# Side-chain changes in a nanobody against a bacterial tetraphosphatase

The target was bis(5'-nucleosyl)-tetraphosphatase (symmetrical) from a Chloroflexota bacterium.

Target sequence: MSELLKKLNEYLNGLPIQLQDHLHRTAKLGRELSILHEVNEEKVFVSCIAHDIAKKLNNDEILEESIQNKLTISFEEEKSPILMHGPLAAFWLRKKFKCKDQEIIDSVFFHTTGRPYMSQIEKVVFLADKVEPQKVESNPDLLEVLDVCQSDLDLAIFKYLEMKIRQLLNQGVIIHPLAIEARNFYMK

Starting nanobody, numbered sequentially along the chain: QVQLQESGGGLVQAGGSLRVSCAASGRTLGPRLVAWFRQAPGKEREFLAAMGYNRKTYYGDSVRGRFTISRDYAKNSVDLQLDGLRPEDTAVYYCAAGDFPTTDWRPSSFDYWGQGTQVTVSS

None of these binders was made or tested; all structures and binding effects are predictions.

## Mutant 1

Judged against the starting design, p.Tyr53Phe/p.Thr102Ser conferred diminished predicted binding. In CDR2, Tyr53 had hydrogen-bonded to target Glu77 and rested against Phe109, Phe110 and Leu178, whereas Thr102 in CDR3 had only grazed the target. The mutant could not be placed reliably. Phenylalanine lacks the hydroxyl for that bond, a plausible but unproven cause.

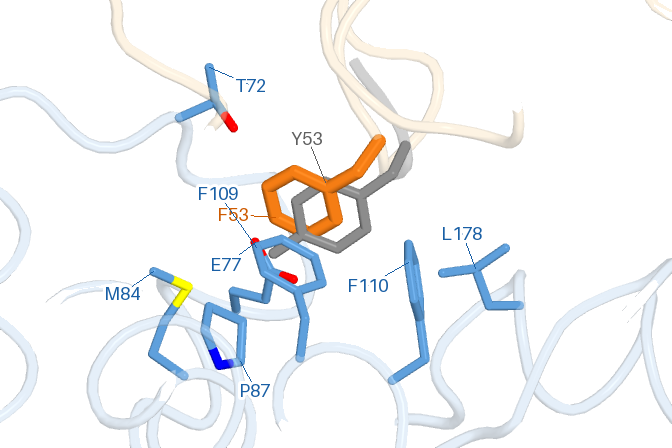
The p.Tyr53Phe change near target Glu77, Phe109 and Phe110, with the old side chain gray, the new one orange and target residues blue. Each close-up shows one of several predicted models, with close polar atoms joined by dashes; some don't hold up in repeat predictions, and the text doesn't count them.

## Mutant 2

Relative to the starting design, p.Asp99Tyr/p.Thr102Ser greatly weakened the predicted association. Asp99 in CDR3 had touched target Gln102, and a bulky ring may have fitted poorly there. With no dependable model of the complex, the two changes could not be separated.

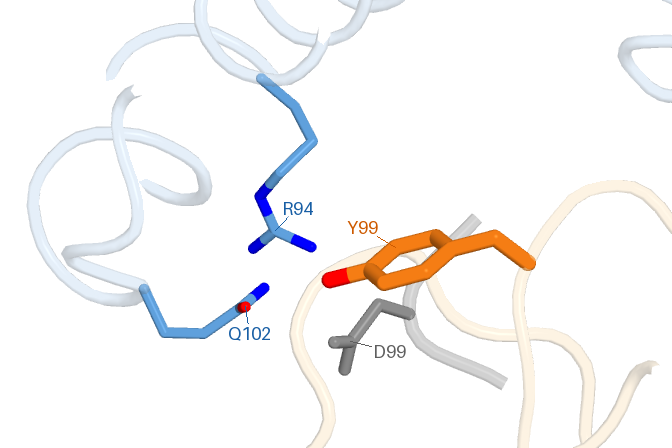
The p.Asp99Tyr change near target Arg94 and Gln102, overlaid on the earlier pose.

## Mutant 3

With p.Thr102Ile, the binder appeared to bind much more tightly in the model. Isoleucine settled against target Lys70, which threonine had only brushed, probably because a larger nonpolar group suited the lysine's hydrocarbon stem. Elsewhere, binder Pro31 met target Phe109 and Phe110, and binder Thr28 hydrogen-bonded to target Arg115, although salt bridges to target Asp106 and Glu181 disappeared. This became the best design so far.

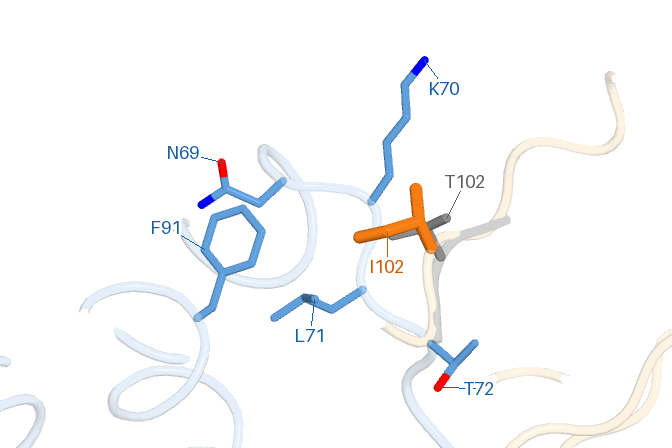
The p.Thr102Ile change beside target Asn69, Lys70, Leu71 and Thr72.

## Mutant 4

With p.Pro31Leu/p.Phe100Tyr, the predicted association seemed to deteriorate sharply. Leu31 in CDR1 kept proline's contacts. Phe100 in CDR3 had nestled among target Ala90, Phe91, Arg94, Ile105 and Phe109; tyrosine lost Ile105, reached Leu71 and hydrogen-bonded to the backbone of Pro87 and Phe91. This largely nonpolar site may have disfavored a hydroxyl, or losing proline may have loosened CDR1. Both changes were dropped.

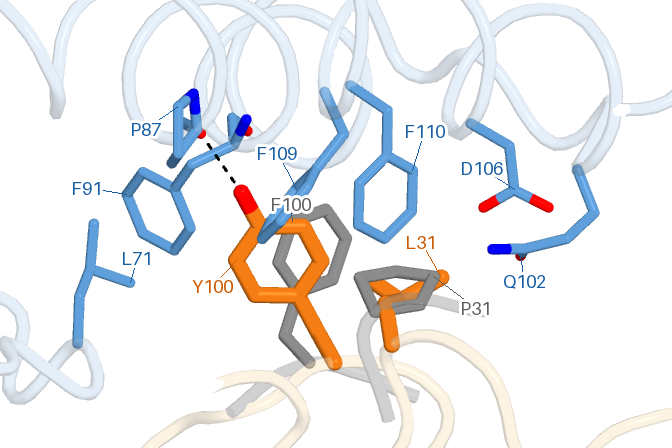
The p.Pro31Leu/p.Phe100Tyr changes near target Pro87, Phe91, Phe109 and Phe110.

## Mutant 5

Judged against the best design so far, p.Pro31Leu/p.Tyr58Ala conferred greatly diminished predicted binding. Pro31 had lain against the target's two phenylalanines, and Tyr58 in CDR2 against target Thr72. Alanine probably could not reach as far, but no trustworthy pose emerged to show it.

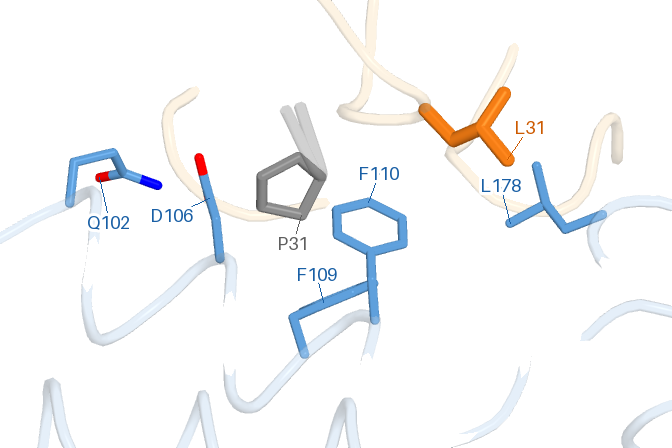
The p.Pro31Leu change near target Phe109 and Phe110, overlaid on the earlier pose.

## Mutant 6

Relative to the best design so far, p.Leu33Ser/p.Tyr53Ala severely weakened the modelled association. Leu33 in CDR1 had scarcely reached target Thr72. The binder's placement became uncertain, perhaps because Ala53 offered neither a ring for target Phe109 nor a hydroxyl for Glu77.

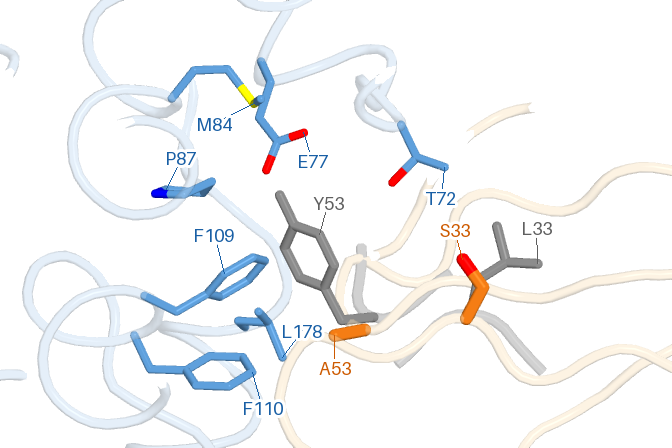
The p.Leu33Ser/p.Tyr53Ala changes near target Thr72, Glu77 and Phe109.

## Mutant 7

With p.Pro31Lys/p.Asp99Thr, the binder was predicted to bind far less tightly. By then, binder Asp99 formed a salt bridge with target Arg94, which neutral threonine could not replace. Lys31 put a charge where proline had met aromatic rings. Without a credible pose, either could have been responsible.

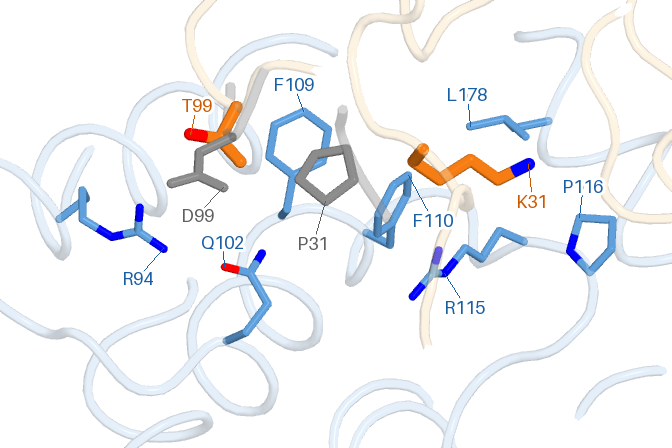
The p.Pro31Lys/p.Asp99Thr changes near target Arg94, Phe109 and Phe110, overlaid on the earlier pose.

## Mutant 8

With p.Tyr53Asp/p.Tyr58Arg, the computed association seemed to deteriorate badly. Both CDR2 rings gave way to charged groups, and no convincing complex resulted. Asp53 would plausibly have repelled target Glu77, tyrosine's former partner.

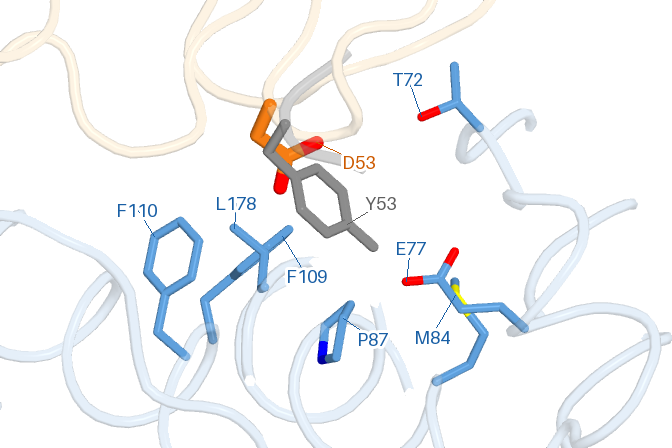
The p.Tyr53Asp change near target Glu77, Phe109 and Phe110.

## Mutant 9

Judged against the best design so far, p.Arg55Lys/p.Thr103Tyr conferred much poorer predicted binding. Arg55 in CDR2 had touched target Pro177 and paired with Glu181. Thr103 in CDR3 had hydrogen-bonded to the backbone of target Lys70 and lain against Thr72. Lysine preserved the charge, so crowding by tyrosine seemed the likelier cause, though the pose was too uncertain to tell.

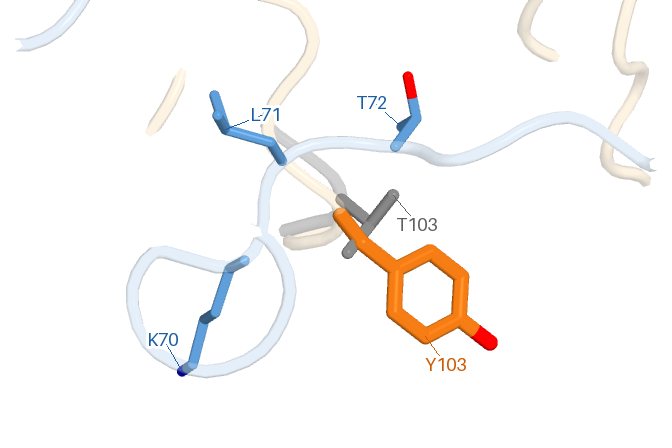
The p.Thr103Tyr change beside target Lys70, Leu71 and Thr72.

## Mutant 10

Relative to the best design so far, p.Pro31Arg/p.Arg55Ile strengthened the predicted association. Arg31 kept proline's contacts with target Phe109 and Phe110, and added Ile105, a hydrogen bond to Gln102 and a salt bridge to Asp106. Its long stem and flat charged tip apparently suited this mixed surface. Ile55 retained target Pro177 but gave up Glu181, while binder Asp104 gained a salt bridge with target Lys70. Both changes were carried forward, their individual shares unknown.

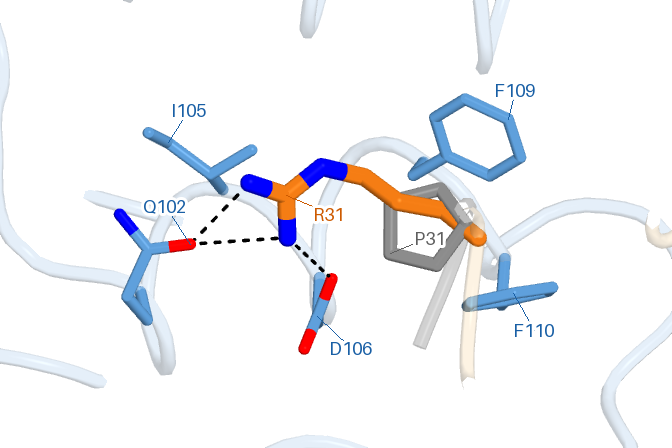
The p.Pro31Arg change among target Gln102, Ile105, Asp106, Phe109 and Phe110.

## Mutant 11

With p.Phe100Trp/p.Pro101Phe, the binder appeared to bind much less tightly in the model. Trp100 kept most of phenylalanine's neighbors and took over Pro101's backbone bond to target Thr72. Phe101 shifted toward target Leu71, Phe91 and Lys95, and binder Thr103 lost its main-chain pairing with target Lys70. The extra bulk seemingly pushed CDR3 out of register, and the pair was discarded.

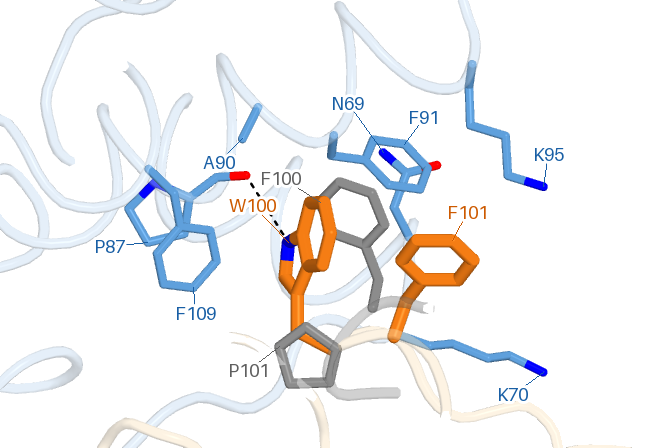
The p.Phe100Trp/p.Pro101Phe changes near target Pro87, Phe91, Lys95 and Phe109.

## Mutant 12

With p.Arg31Ile/p.Ile102Thr, the predicted association seemed to deteriorate steeply. Ile31 still met target Phe109 and Phe110 but lost Gln102, Ile105 and Asp106. Binder Thr102 merely skimmed target Lys70 and Leu71, where isoleucine had sat closely. Given mutant 3, that reversion probably contributed.

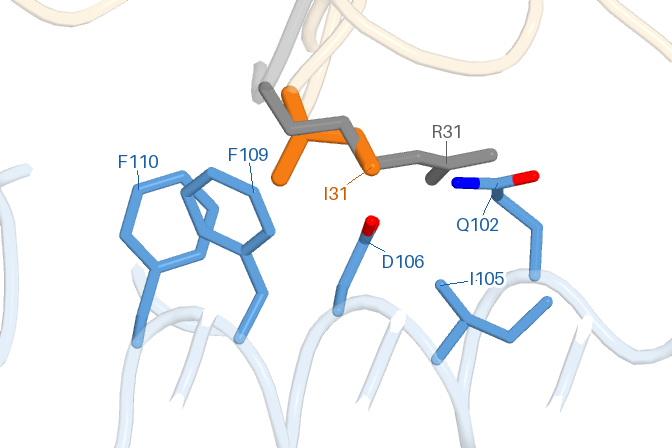
The p.Arg31Ile change near target Gln102, Asp106, Phe109 and Phe110.

## Mutant 13

Judged against the best design so far, p.Arg27Asn/p.Thr28Arg conferred improved predicted binding. In CDR1, Arg27 had only grazed target Ser119, and Asn27 made no lasting contact. Thr28 no longer had a steady partner, whereas Arg28 lay against target Tyr117. Arginine often sits well on aromatic rings, which may explain the gain. Both changes were kept.

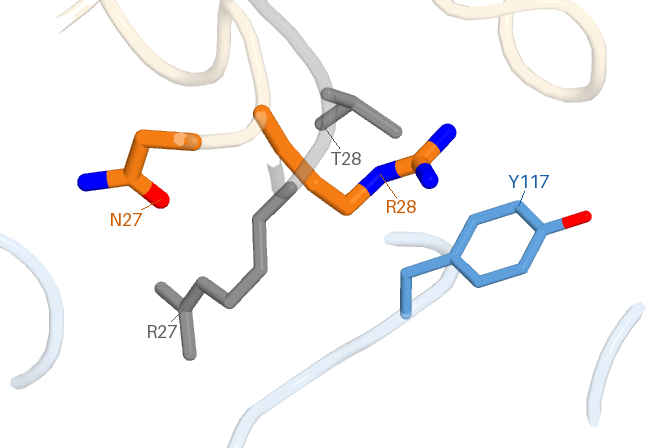
The p.Arg27Asn/p.Thr28Arg changes near target Tyr117, with the old binder overlaid on the new pose.

## Mutant 14

Relative to the best design so far, p.Arg31Ile/p.Leu33Thr greatly weakened the computed association. Ile31 retained the target phenylalanines, but only a backbone hydrogen bond to target Asp106 replaced the salt bridge. Thr33 lost leucine's faint contact with target Thr72, and binder Asn54 lost its bond to target Glu77. As in mutant 12, nonpolar contact seemed a poor substitute for arginine.

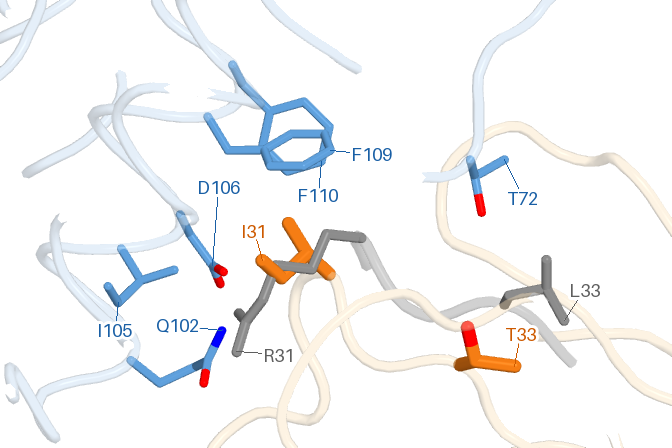
The p.Arg31Ile/p.Leu33Thr changes near target Thr72, Asp106 and Phe109.

## Mutant 15

With p.Arg28Thr/p.Tyr58Lys, the binder was expected to bind far less tightly. Arg28 had rested on target Tyr117 and Tyr58 had hydrogen-bonded to target Thr72, but neither replacement found a steady partner. New hydrogen bonds elsewhere, including one from binder Asn27 to the target Tyr117 backbone, apparently did not compensate.

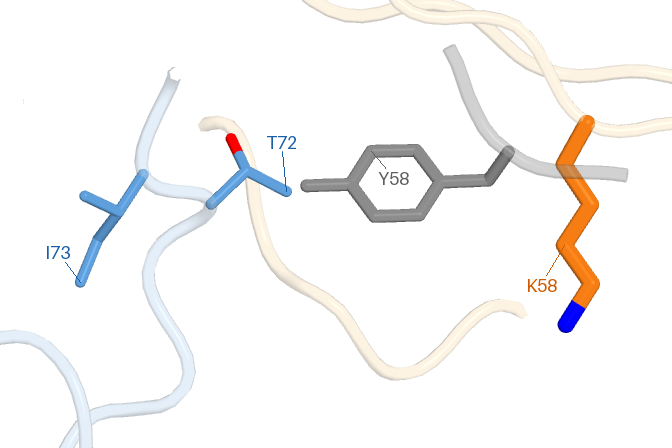
The p.Tyr58Lys change near target Thr72 and Ile73.

## Mutant 16

With p.Tyr53Asp/p.Lys56Phe, the modelled association seemed to deteriorate markedly, and no reliable pose was found. Lys56 in CDR2 had lain against target Ser74, a small polar partner for a phenyl ring. Asp53 again removed tyrosine's ring and presumably placed a like charge near target Glu77.

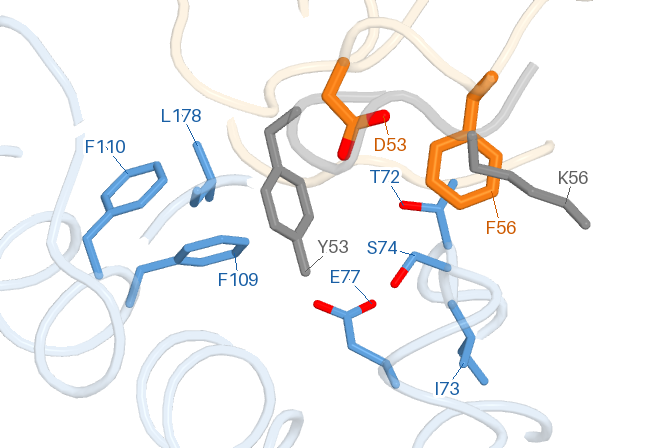
The p.Tyr53Asp/p.Lys56Phe changes near target Ser74, Glu77 and Phe109.

## Mutant 17

Judged against the best design so far, p.Tyr53Arg/p.Ile102Gln conferred greatly diminished predicted binding. Arg53 formed a salt bridge with target Glu181 but abandoned Thr72, Glu77, Phe109 and Leu178. Binder Gln102 stayed against target Lys70 and hydrogen-bonded to the Asn69 backbone. Binder Asn54 and Ile55 lost target Glu77 and Pro177, respectively, suggesting that CDR2 had shifted.

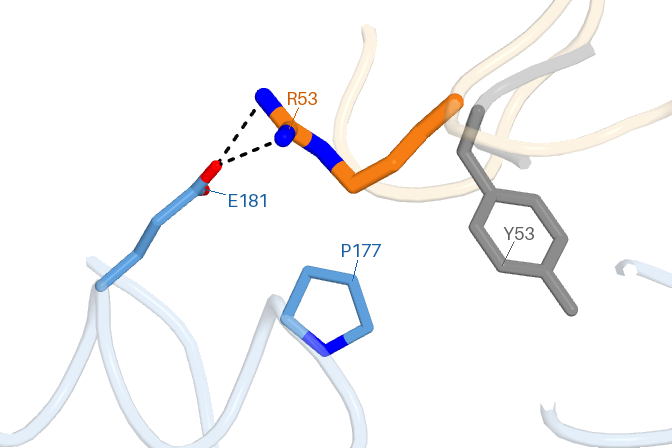
The p.Tyr53Arg change near target Pro177 and Glu181, with the old binder overlaid on the new pose.

## What the predictions favored

The best design overall was mutant 13, carrying p.Arg27Asn/p.Thr28Arg/p.Pro31Arg/p.Arg55Ile/p.Thr102Ile. Its interface was modelled with confidence, and it was predicted to bind far better than the starting design.

Final sequence: QVQLQESGGGLVQAGGSLRVSCAASGNRLGRRLVAWFRQAPGKEREFLAAMGYNIKTYYGDSVRGRFTISRDYAKNSVDLQLDGLRPEDTAVYYCAAGDFPITDWRPSSFDYWGQGTQVTVSS

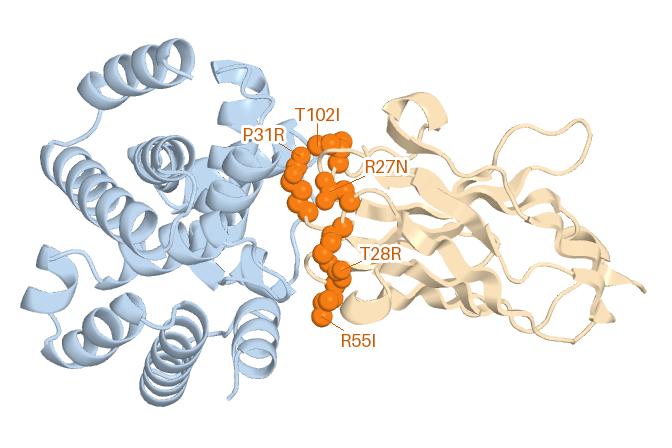
The final complex, with the target pale blue, the binder pale orange and side chains differing from the start as orange spheres.

In CDR3, the predictions favored nonpolar Ile102 against target Lys70, the only change tested alone. Around it, they favored keeping Phe100 among target Ala90, Phe91, Ile105 and Phe109, with compact Pro101 and Thr103 pairing with the target backbone at Thr72 and Lys70.

In CDR1, they favored long cationic side chains: Arg31 spanning target Asp106 and the neighboring phenylalanines, and Arg28 on target Tyr117. In CDR2, they favored aromatic rings bearing hydroxyls, with Tyr53 linking target Phe109 and Glu77, and Tyr58 reaching target Thr72. Nonpolar Ile55 sufficed beside target Pro177.

The changes to avoid, all inferred from paired changes, were replacing either tyrosine, enlarging binder residues 100, 101 or 103, and putting leucine or isoleucine at binder position 31. Salt bridges to target Glu181 appeared dispensable, and extra polar contacts did not rescue predicted binding when the central fit was disturbed.